# Design review: a minibinder for PTS cellobiose transporter subunit IIA

The starting design is a 65-residue minibinder that lays its second and third helices against a helical face of its target, PTS cellobiose transporter subunit IIA from Erysipelotrichaceae.

Target sequence: MLEIHSGDARTFAFQALQYAKKNDPEKARQMMEQSGQALLEAHQAQTALLSAEADGQNPEINVLLIHAQDHLMTSMLAQEMIGEMMEMYEQFNTHDKEEEQ

Starting design: PSLKEIVQEVIESLIKEARSKGIKEDDIDMQSLKELKKVAEKTDSPILLILVLGELYYVYVQINK

Predicted complex (target, then binder):
Amino acid sequence: MLEIHSGDARTFAFQALQYAKKNDPEKARQMMEQSGQALLEAHQAQTALLSAEADGQNPEINVLLIHAQDHLMTSMLAQEMIGEMMEMYEQFNTHDKEEEQ
Amino acid sequence: PSLKEIVQEVIESLIKEARSKGIKEDDIDMQSLKELKKVAEKTDSPILLILVLGELYYVYVQINK
């Protein structure tokens, strides 16, 4: 569940990058919004797991929690870096249009 | 100060920051902070407290967008 939501966040973010590379900023933005929703769902799932562990319900949880947190943090980093790359492609596309004129 | 005290202070600071930005008490980010506050109150586990800090970083990013 948590890994699925974090994986979706990265998939949507990479899809956003592909649309930005194709100079389709509207779809790039839509994909990044879906990435953000998936990341929120991953955060909520991780928080619920932390609450359950704090209540003593998951004695074998350490590896899963650490892996889930790592997956969540790396997906956040990917989303942030893809956001910067999208801005770079937007600048390149504007520059290319000006040179064609 | 203990790790637990540090984490609790970070949470309170984020709650204050969210309120100063007009984020309402029923907002998803505020609810996340309140839930993480409950987790931090329930445990003395250094591993769990460090993991709470990771989730707090996510919320920090959201309220500063």

Along binder helix 2, Ile28 meets target Leu40, Ser32 hydrogen-bonds to target His43, and Glu35 and Leu36 rest against target Thr47. Binder Val39 covers target Leu50 and Ser51, and Lys42 forms a salt bridge with target Asp55. Helix 3 runs back the other way, from Leu48 on target Glu53 and Ala54, through Leu51 and Glu55, to Tyr57, Tyr58 and Val61 around target Met76.

All structures and effects described here are computed predictions, with no experimental confirmation.

## Round 1: E55Q

The substitution E55Q, in helix 3, is predicted to improve binding. Glutamine keeps the glutamate's hydrogen bond to target His43 and its contact with Gln46, and adds a hydrogen bond to target Gln69. An amide can donate as well as accept hydrogen bonds, which probably suits this polar patch better than a carboxylate. This variant becomes the working design.

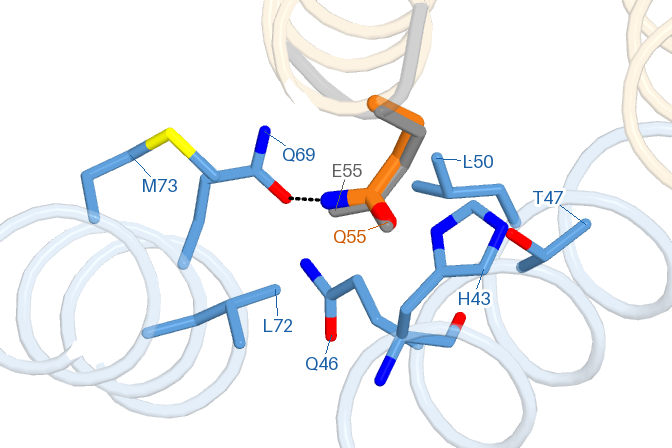
E55Q near target His43, Gln46 and Gln69, with the old side chain in gray, the new one in orange and target residues in blue. Throughout, dashed lines are the polar contacts of just the one model drawn; some don't hold up in repeat predictions, and the text doesn't count them.

## Round 2: V39N, L51G and Q55A

Together, V39N, L51G and Q55A sharply reduce predicted binding, and the working design stands. Beforehand, binder Val39 and Leu51 both cover target Leu50, while Gln55 bonds to target His43 and Gln69. The variant cannot be placed reliably, so its contacts are unknown. Lost hydrophobic cover, a lost amide and a helix loosened by glycine are all plausible causes.

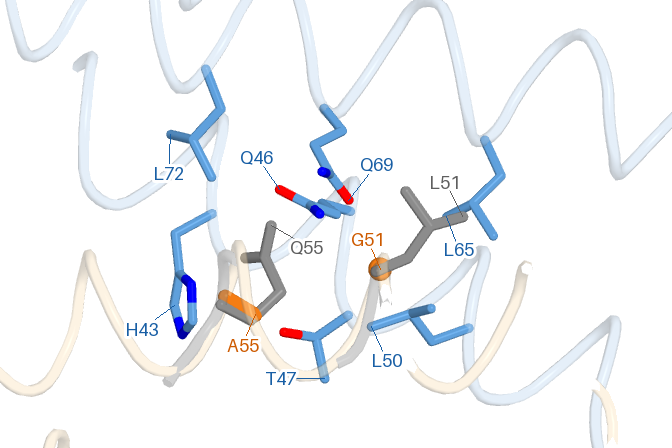
Q55A and L51G, with target His43, Leu50, Leu65 and Gln69.

## Round 3: G54L

G54L, in helix 3, is predicted to be advantageous and is carried forward. Glycine hardly reaches target Gln69 and Met73, whereas leucine lies against both. Binder Gln55 gains hydrogen bonds to target Thr47 and the His43 backbone, although Leu51 loses its backbone bond with target Gln69 and Leu48 leaves target Ile61. Leucine probably fills a gap, and may also steady the helix.

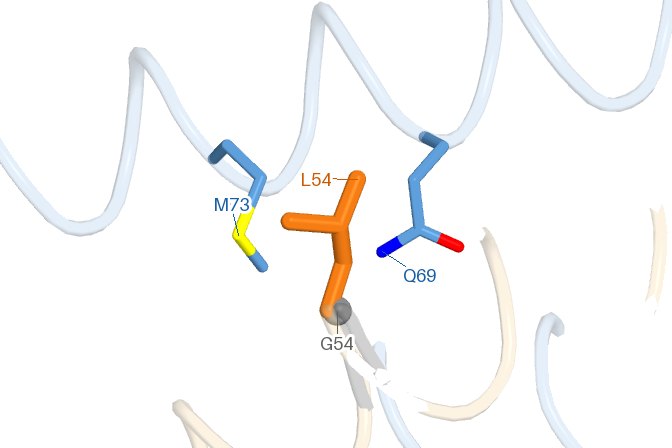
G54L beside target Gln69 and Met73.

## Round 4: I28P, D29Y and V39I

Predicted binding improves with I28P, D29Y and V39I, all in helix 2, and the set joins the working design. Pro28 still touches target Leu40, now joined by Tyr29, where aspartate made no lasting contact. Ile39 covers target Leu50 and Ser51 as valine did. Extra nonpolar surface against the two target leucines may explain the gain, but no single substitution can be credited.

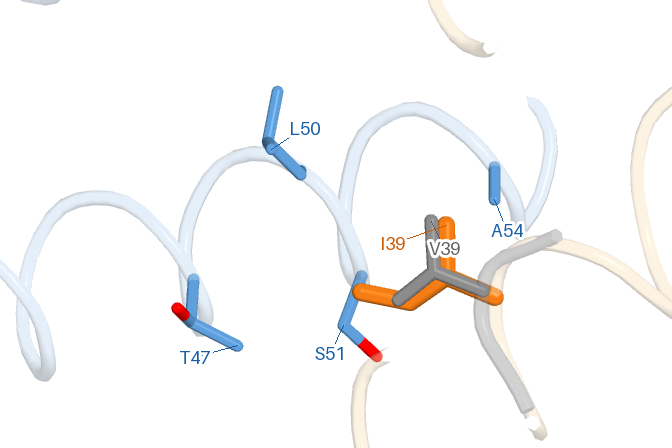
V39I among target Thr47, Leu50, Ser51 and Ala54.

## Round 5: Y57F

Y57F leaves predicted binding essentially unchanged, so the working design keeps tyrosine in this round. Either ring leans from helix 3 onto target Met76, which suggests that the hydroxyl adds little.

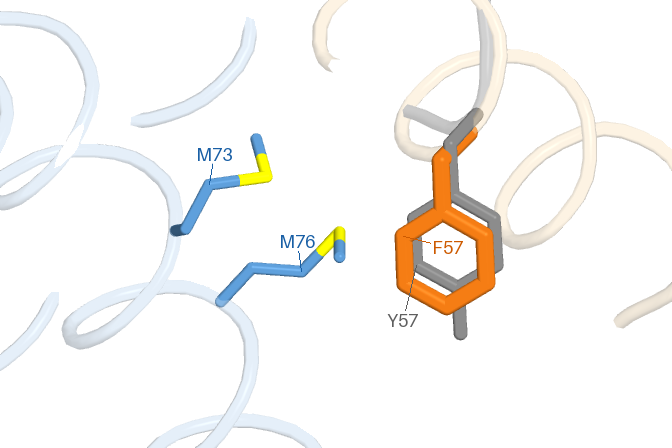
Y57F next to target Met73 and Met76.

## Round 6: L48R, L51V and L54V

The helix 3 substitutions L48R, L51V and L54V are predicted to be very damaging and are dropped. Arg48 trades leucine's packing against target Glu53 and Ala54 for a salt bridge to Glu53 and a hydrogen bond to target Asn62. Val51 holds target Leu50 and Gln69 but loses Leu65, while Val54 touches target Met73 as well as Gln69.

Valine is shorter than leucine and less suited to a helix. The new polar contacts apparently cannot make up for replacing the leucines.

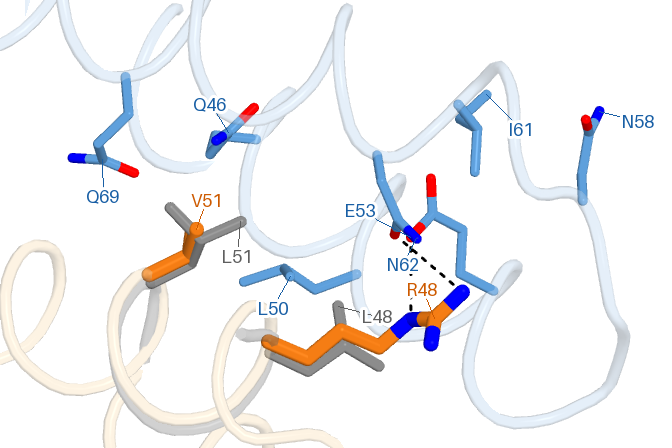
L48R and L51V, with target Leu50, Glu53, Asn62 and Gln69.

## Round 7: D26S, Y57F, Y58L and V61I

Combining D26S, Y57F, Y58L and V61I improves predicted binding, and all four are kept. On helix 3, positions 57, 58 and 61 stay on target Met76. Phe57 adds target Met73, Leu58 exchanges target Leu39 for Leu72 while keeping His43, and Ile61 extends to target Glu80. Binder Tyr29 also reaches target His43. Loop position 26 makes no lasting contact before or after.

A closer nonpolar fit around the methionines is a reasonable inference. Y57F was neutral alone, so the gain seems to need at least one of its companions.

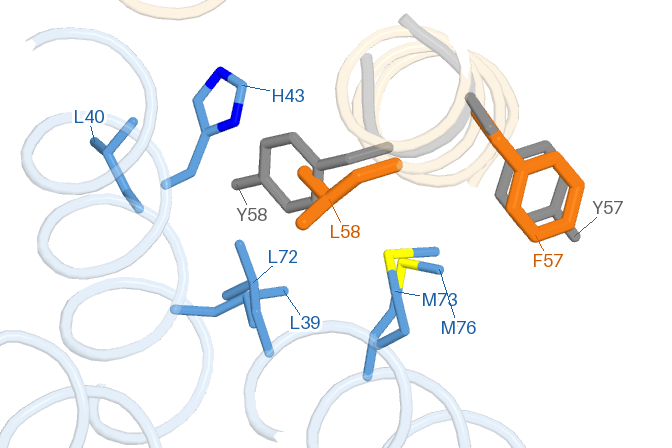
Y58L and Y57F against target His43, Leu72, Met73 and Met76.

## Round 8: E35L

E35L, in helix 2, is predicted to be tolerated without benefit and is not adopted. Leucine rests on target Thr47 just as glutamate does, so this contact does not seem to depend on charge.

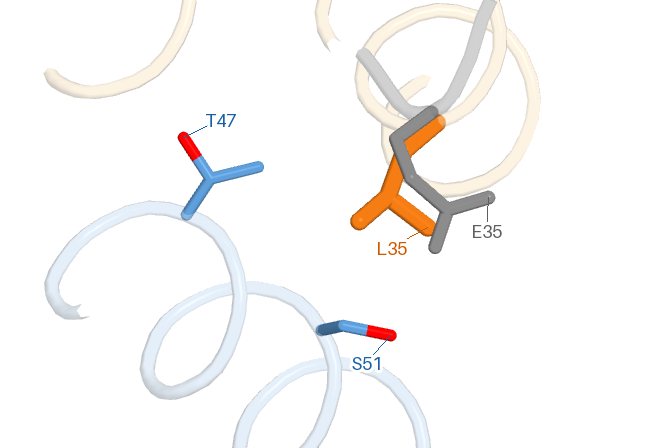
E35L near target Thr47 and Ser51.

## Round 9: S32A, E35L, I39Y and Q62I

With S32A, E35L, I39Y and Q62I, predicted binding is greatly reduced, and none is retained. No dependable arrangement of the complex emerges. Alanine cannot make Ser32's hydrogen bond to target His43, and tyrosine may be too bulky for Ile39's place on target Leu50 and Ser51. These are the likelier causes, since E35L was tolerated alone and binder Gln62 only grazes the target, but neither is isolated.

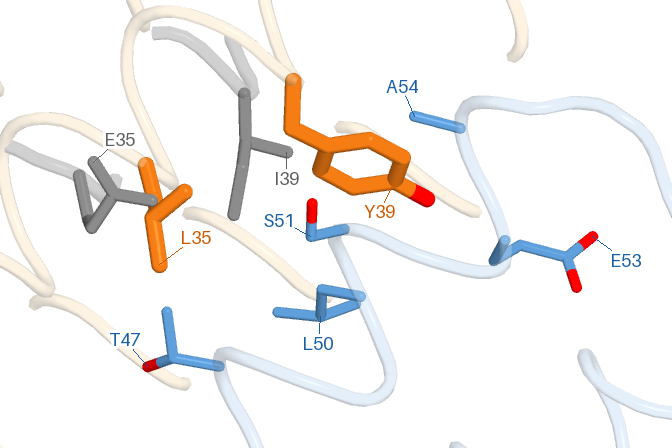
I39Y and E35L, with target Thr47, Leu50 and Ser51.

## Round 10: I47V

Predicted binding is about the same with I47V, in helix 3, and isoleucine stays. Valine touches target Ile66, where isoleucine has no steady partner. The contacts do not explain why this addition brings no gain.

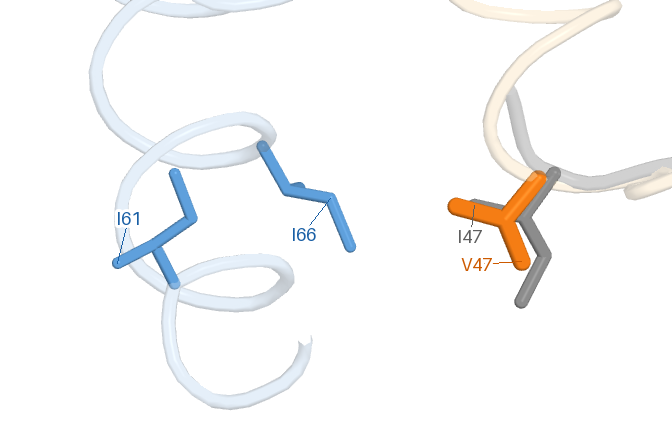
I47V near target Ile61 and Ile66.

## Round 11: K65H

At the binder's C-terminus, K65H is predicted to be neutral and is not carried forward. Lysine only brushes target Glu80, while histidine lies against it and forms a hydrogen bond. A bond at a chain end, probably mobile and exposed to water, may be worth little.

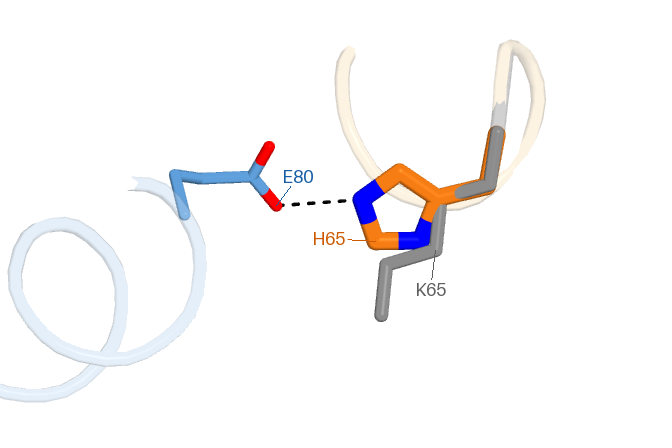
K65H beside target Glu80.

## Round 12: K42V

K42V, at the end of helix 2, makes no appreciable difference to predicted binding, and lysine remains. The salt bridge to target Asp55 disappears, leaving valine in faint contact with target Ala54. That charge pair therefore looks dispensable, as surface salt bridges often are.

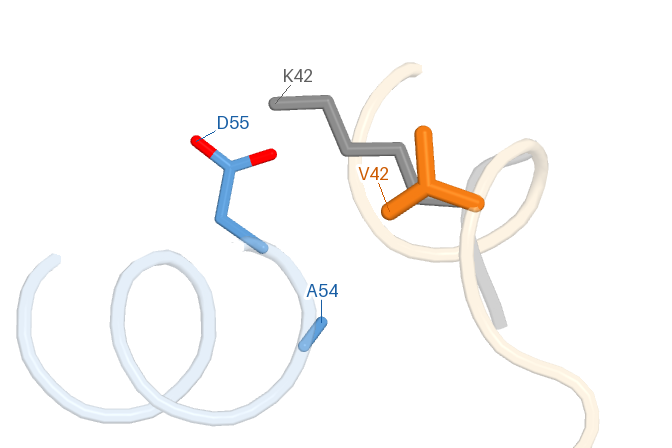
K42V with target Ala54 and Asp55.

## Round 13: L51Q, Q55H, L58E and Q62M

L51Q, Q55H, L58E and Q62M, all in helix 3, are predicted to impair binding severely and are discarded. Gln51 keeps target Leu50 but loses Leu65 and Gln69. His55 preserves the hydrogen bonds to target His43 and Thr47 but not the one to Gln69, which binder Leu54 also leaves. Glu58 gives up target His43 and bonds to Gln69, while Met62 remains marginal.

Glu58 also sets a charge against target Leu72, Met73 and Met76. Shedding water there is probably costly, though this cannot be separated from the other losses.

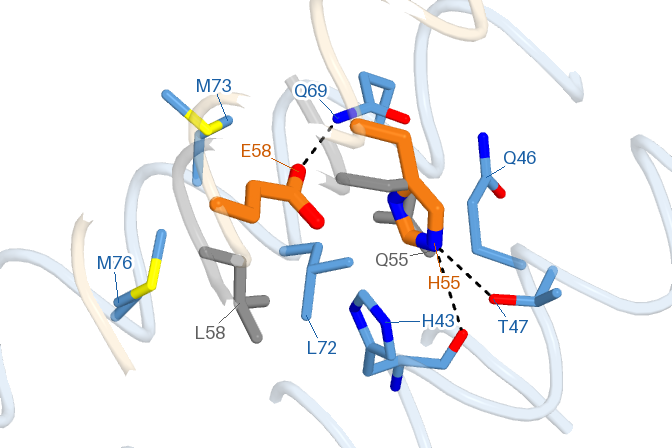
Q55H and L58E among target His43, Thr47, Gln69, Leu72 and Met76.

## Round 14: T43L

The loop substitution T43L leaves predicted binding level and is not kept. Binder Leu43 settles against target Ala54, which threonine scarcely reaches. Binder Lys42 gains that contact too, but Leu48 loses it, so the packing may simply be redistributed.

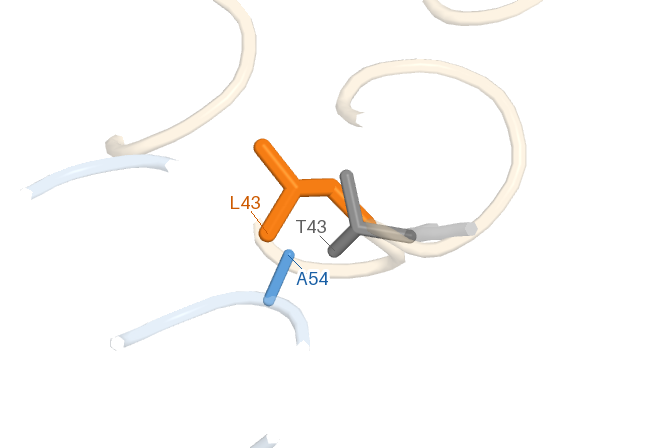
T43L next to target Ala54.

## Round 15: L48M

L48M, in helix 3, is predicted to be tolerated but no better, so leucine stays. Methionine maintains the contacts with target Glu53 and Ala54 and adds Leu50. Either nonpolar side chain appears to serve here.

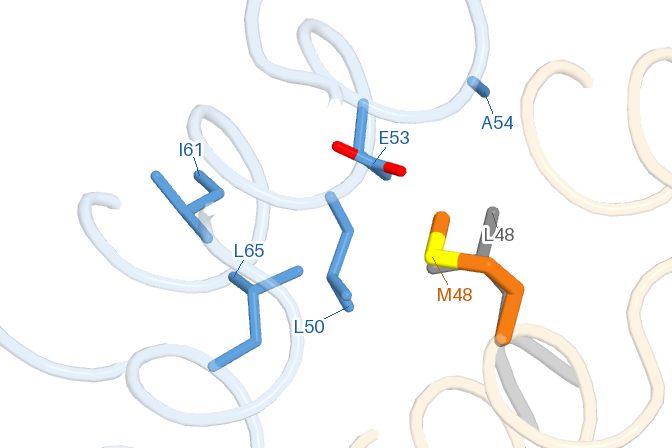
L48M near target Leu50, Glu53 and Ala54.

## Round 16: P28I, K34N, Q55D and F57Y

A large reduction in predicted binding follows P28I, K34N, Q55D and F57Y, and the working design stands. Ile28 and Tyr57 restore starting residues without changing partners, and binder position 34 stays clear of the target. Asp55 still bonds to target Gln69 but loses the hydrogen bonds to His43 and Thr47 and the contact with Gln46. Binder Leu36 also comes off target Thr47. The short, charged aspartate is the likeliest cause, though it is not tested alone.

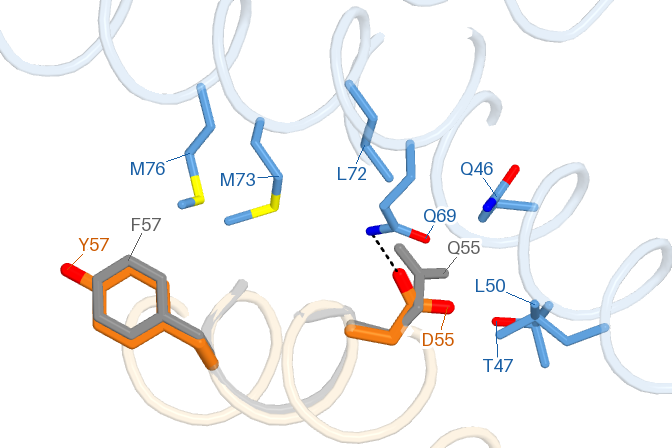
Q55D and F57Y, with target Gln46, Thr47, Gln69, Met73 and Met76.

## The resulting design

The best design overall is the working design from round 7, carrying D26S, I28P, D29Y, V39I, G54L, E55Q, Y57F, Y58L and V61I. Its predicted binding is greatly improved over the start, and its interface is modelled with confidence.

Final design: PSLKEIVQEVIESLIKEARSKGIKESDPYMQSLKELKKIAEKTDSPILLILVLLQLFLVYIQINK

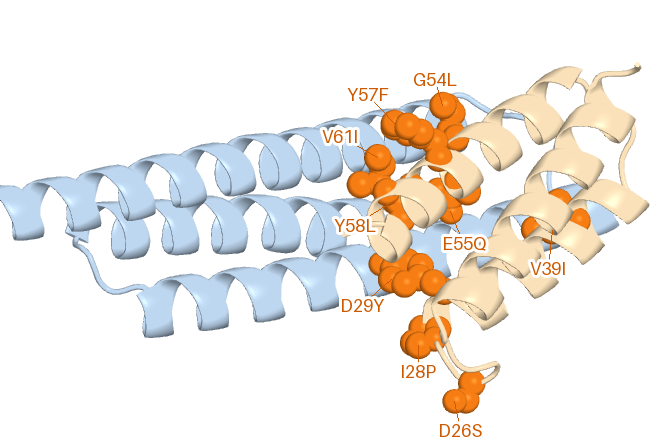
The whole final complex, with the target in pale blue, the binder in pale orange and side chains that differ from the start as orange spheres.

## What this target wants from a binder

The predictions favor a neutral hydrogen-bonding side chain surrounded by nonpolar packing. At binder position 55, glutamine links target His43, Thr47 and Gln69, and beside it Leu54 does better than glycine. These are the preferences supported by single substitutions.

Evidence from grouped substitutions favors aliphatic residues at binder positions 39 and 51 over target Leu50, and Phe57, Leu58 and Ile61 around target Met76. It also supports Pro28 and Tyr29 on target Leu40, and keeping Ser32 for its bond to target His43. Binder position 48 accepts leucine or methionine.

The strongly disfavored variants all combine several changes, so the warnings are tentative. Avoid shortening or charging binder position 55, making 51 small or polar, placing a charge at 48 or 58, or putting a polar or bulky aromatic residue at 39. Single changes at binder positions 35, 42, 43, 47 and 65 leave predicted binding about the same, even when they add a contact or remove a salt bridge.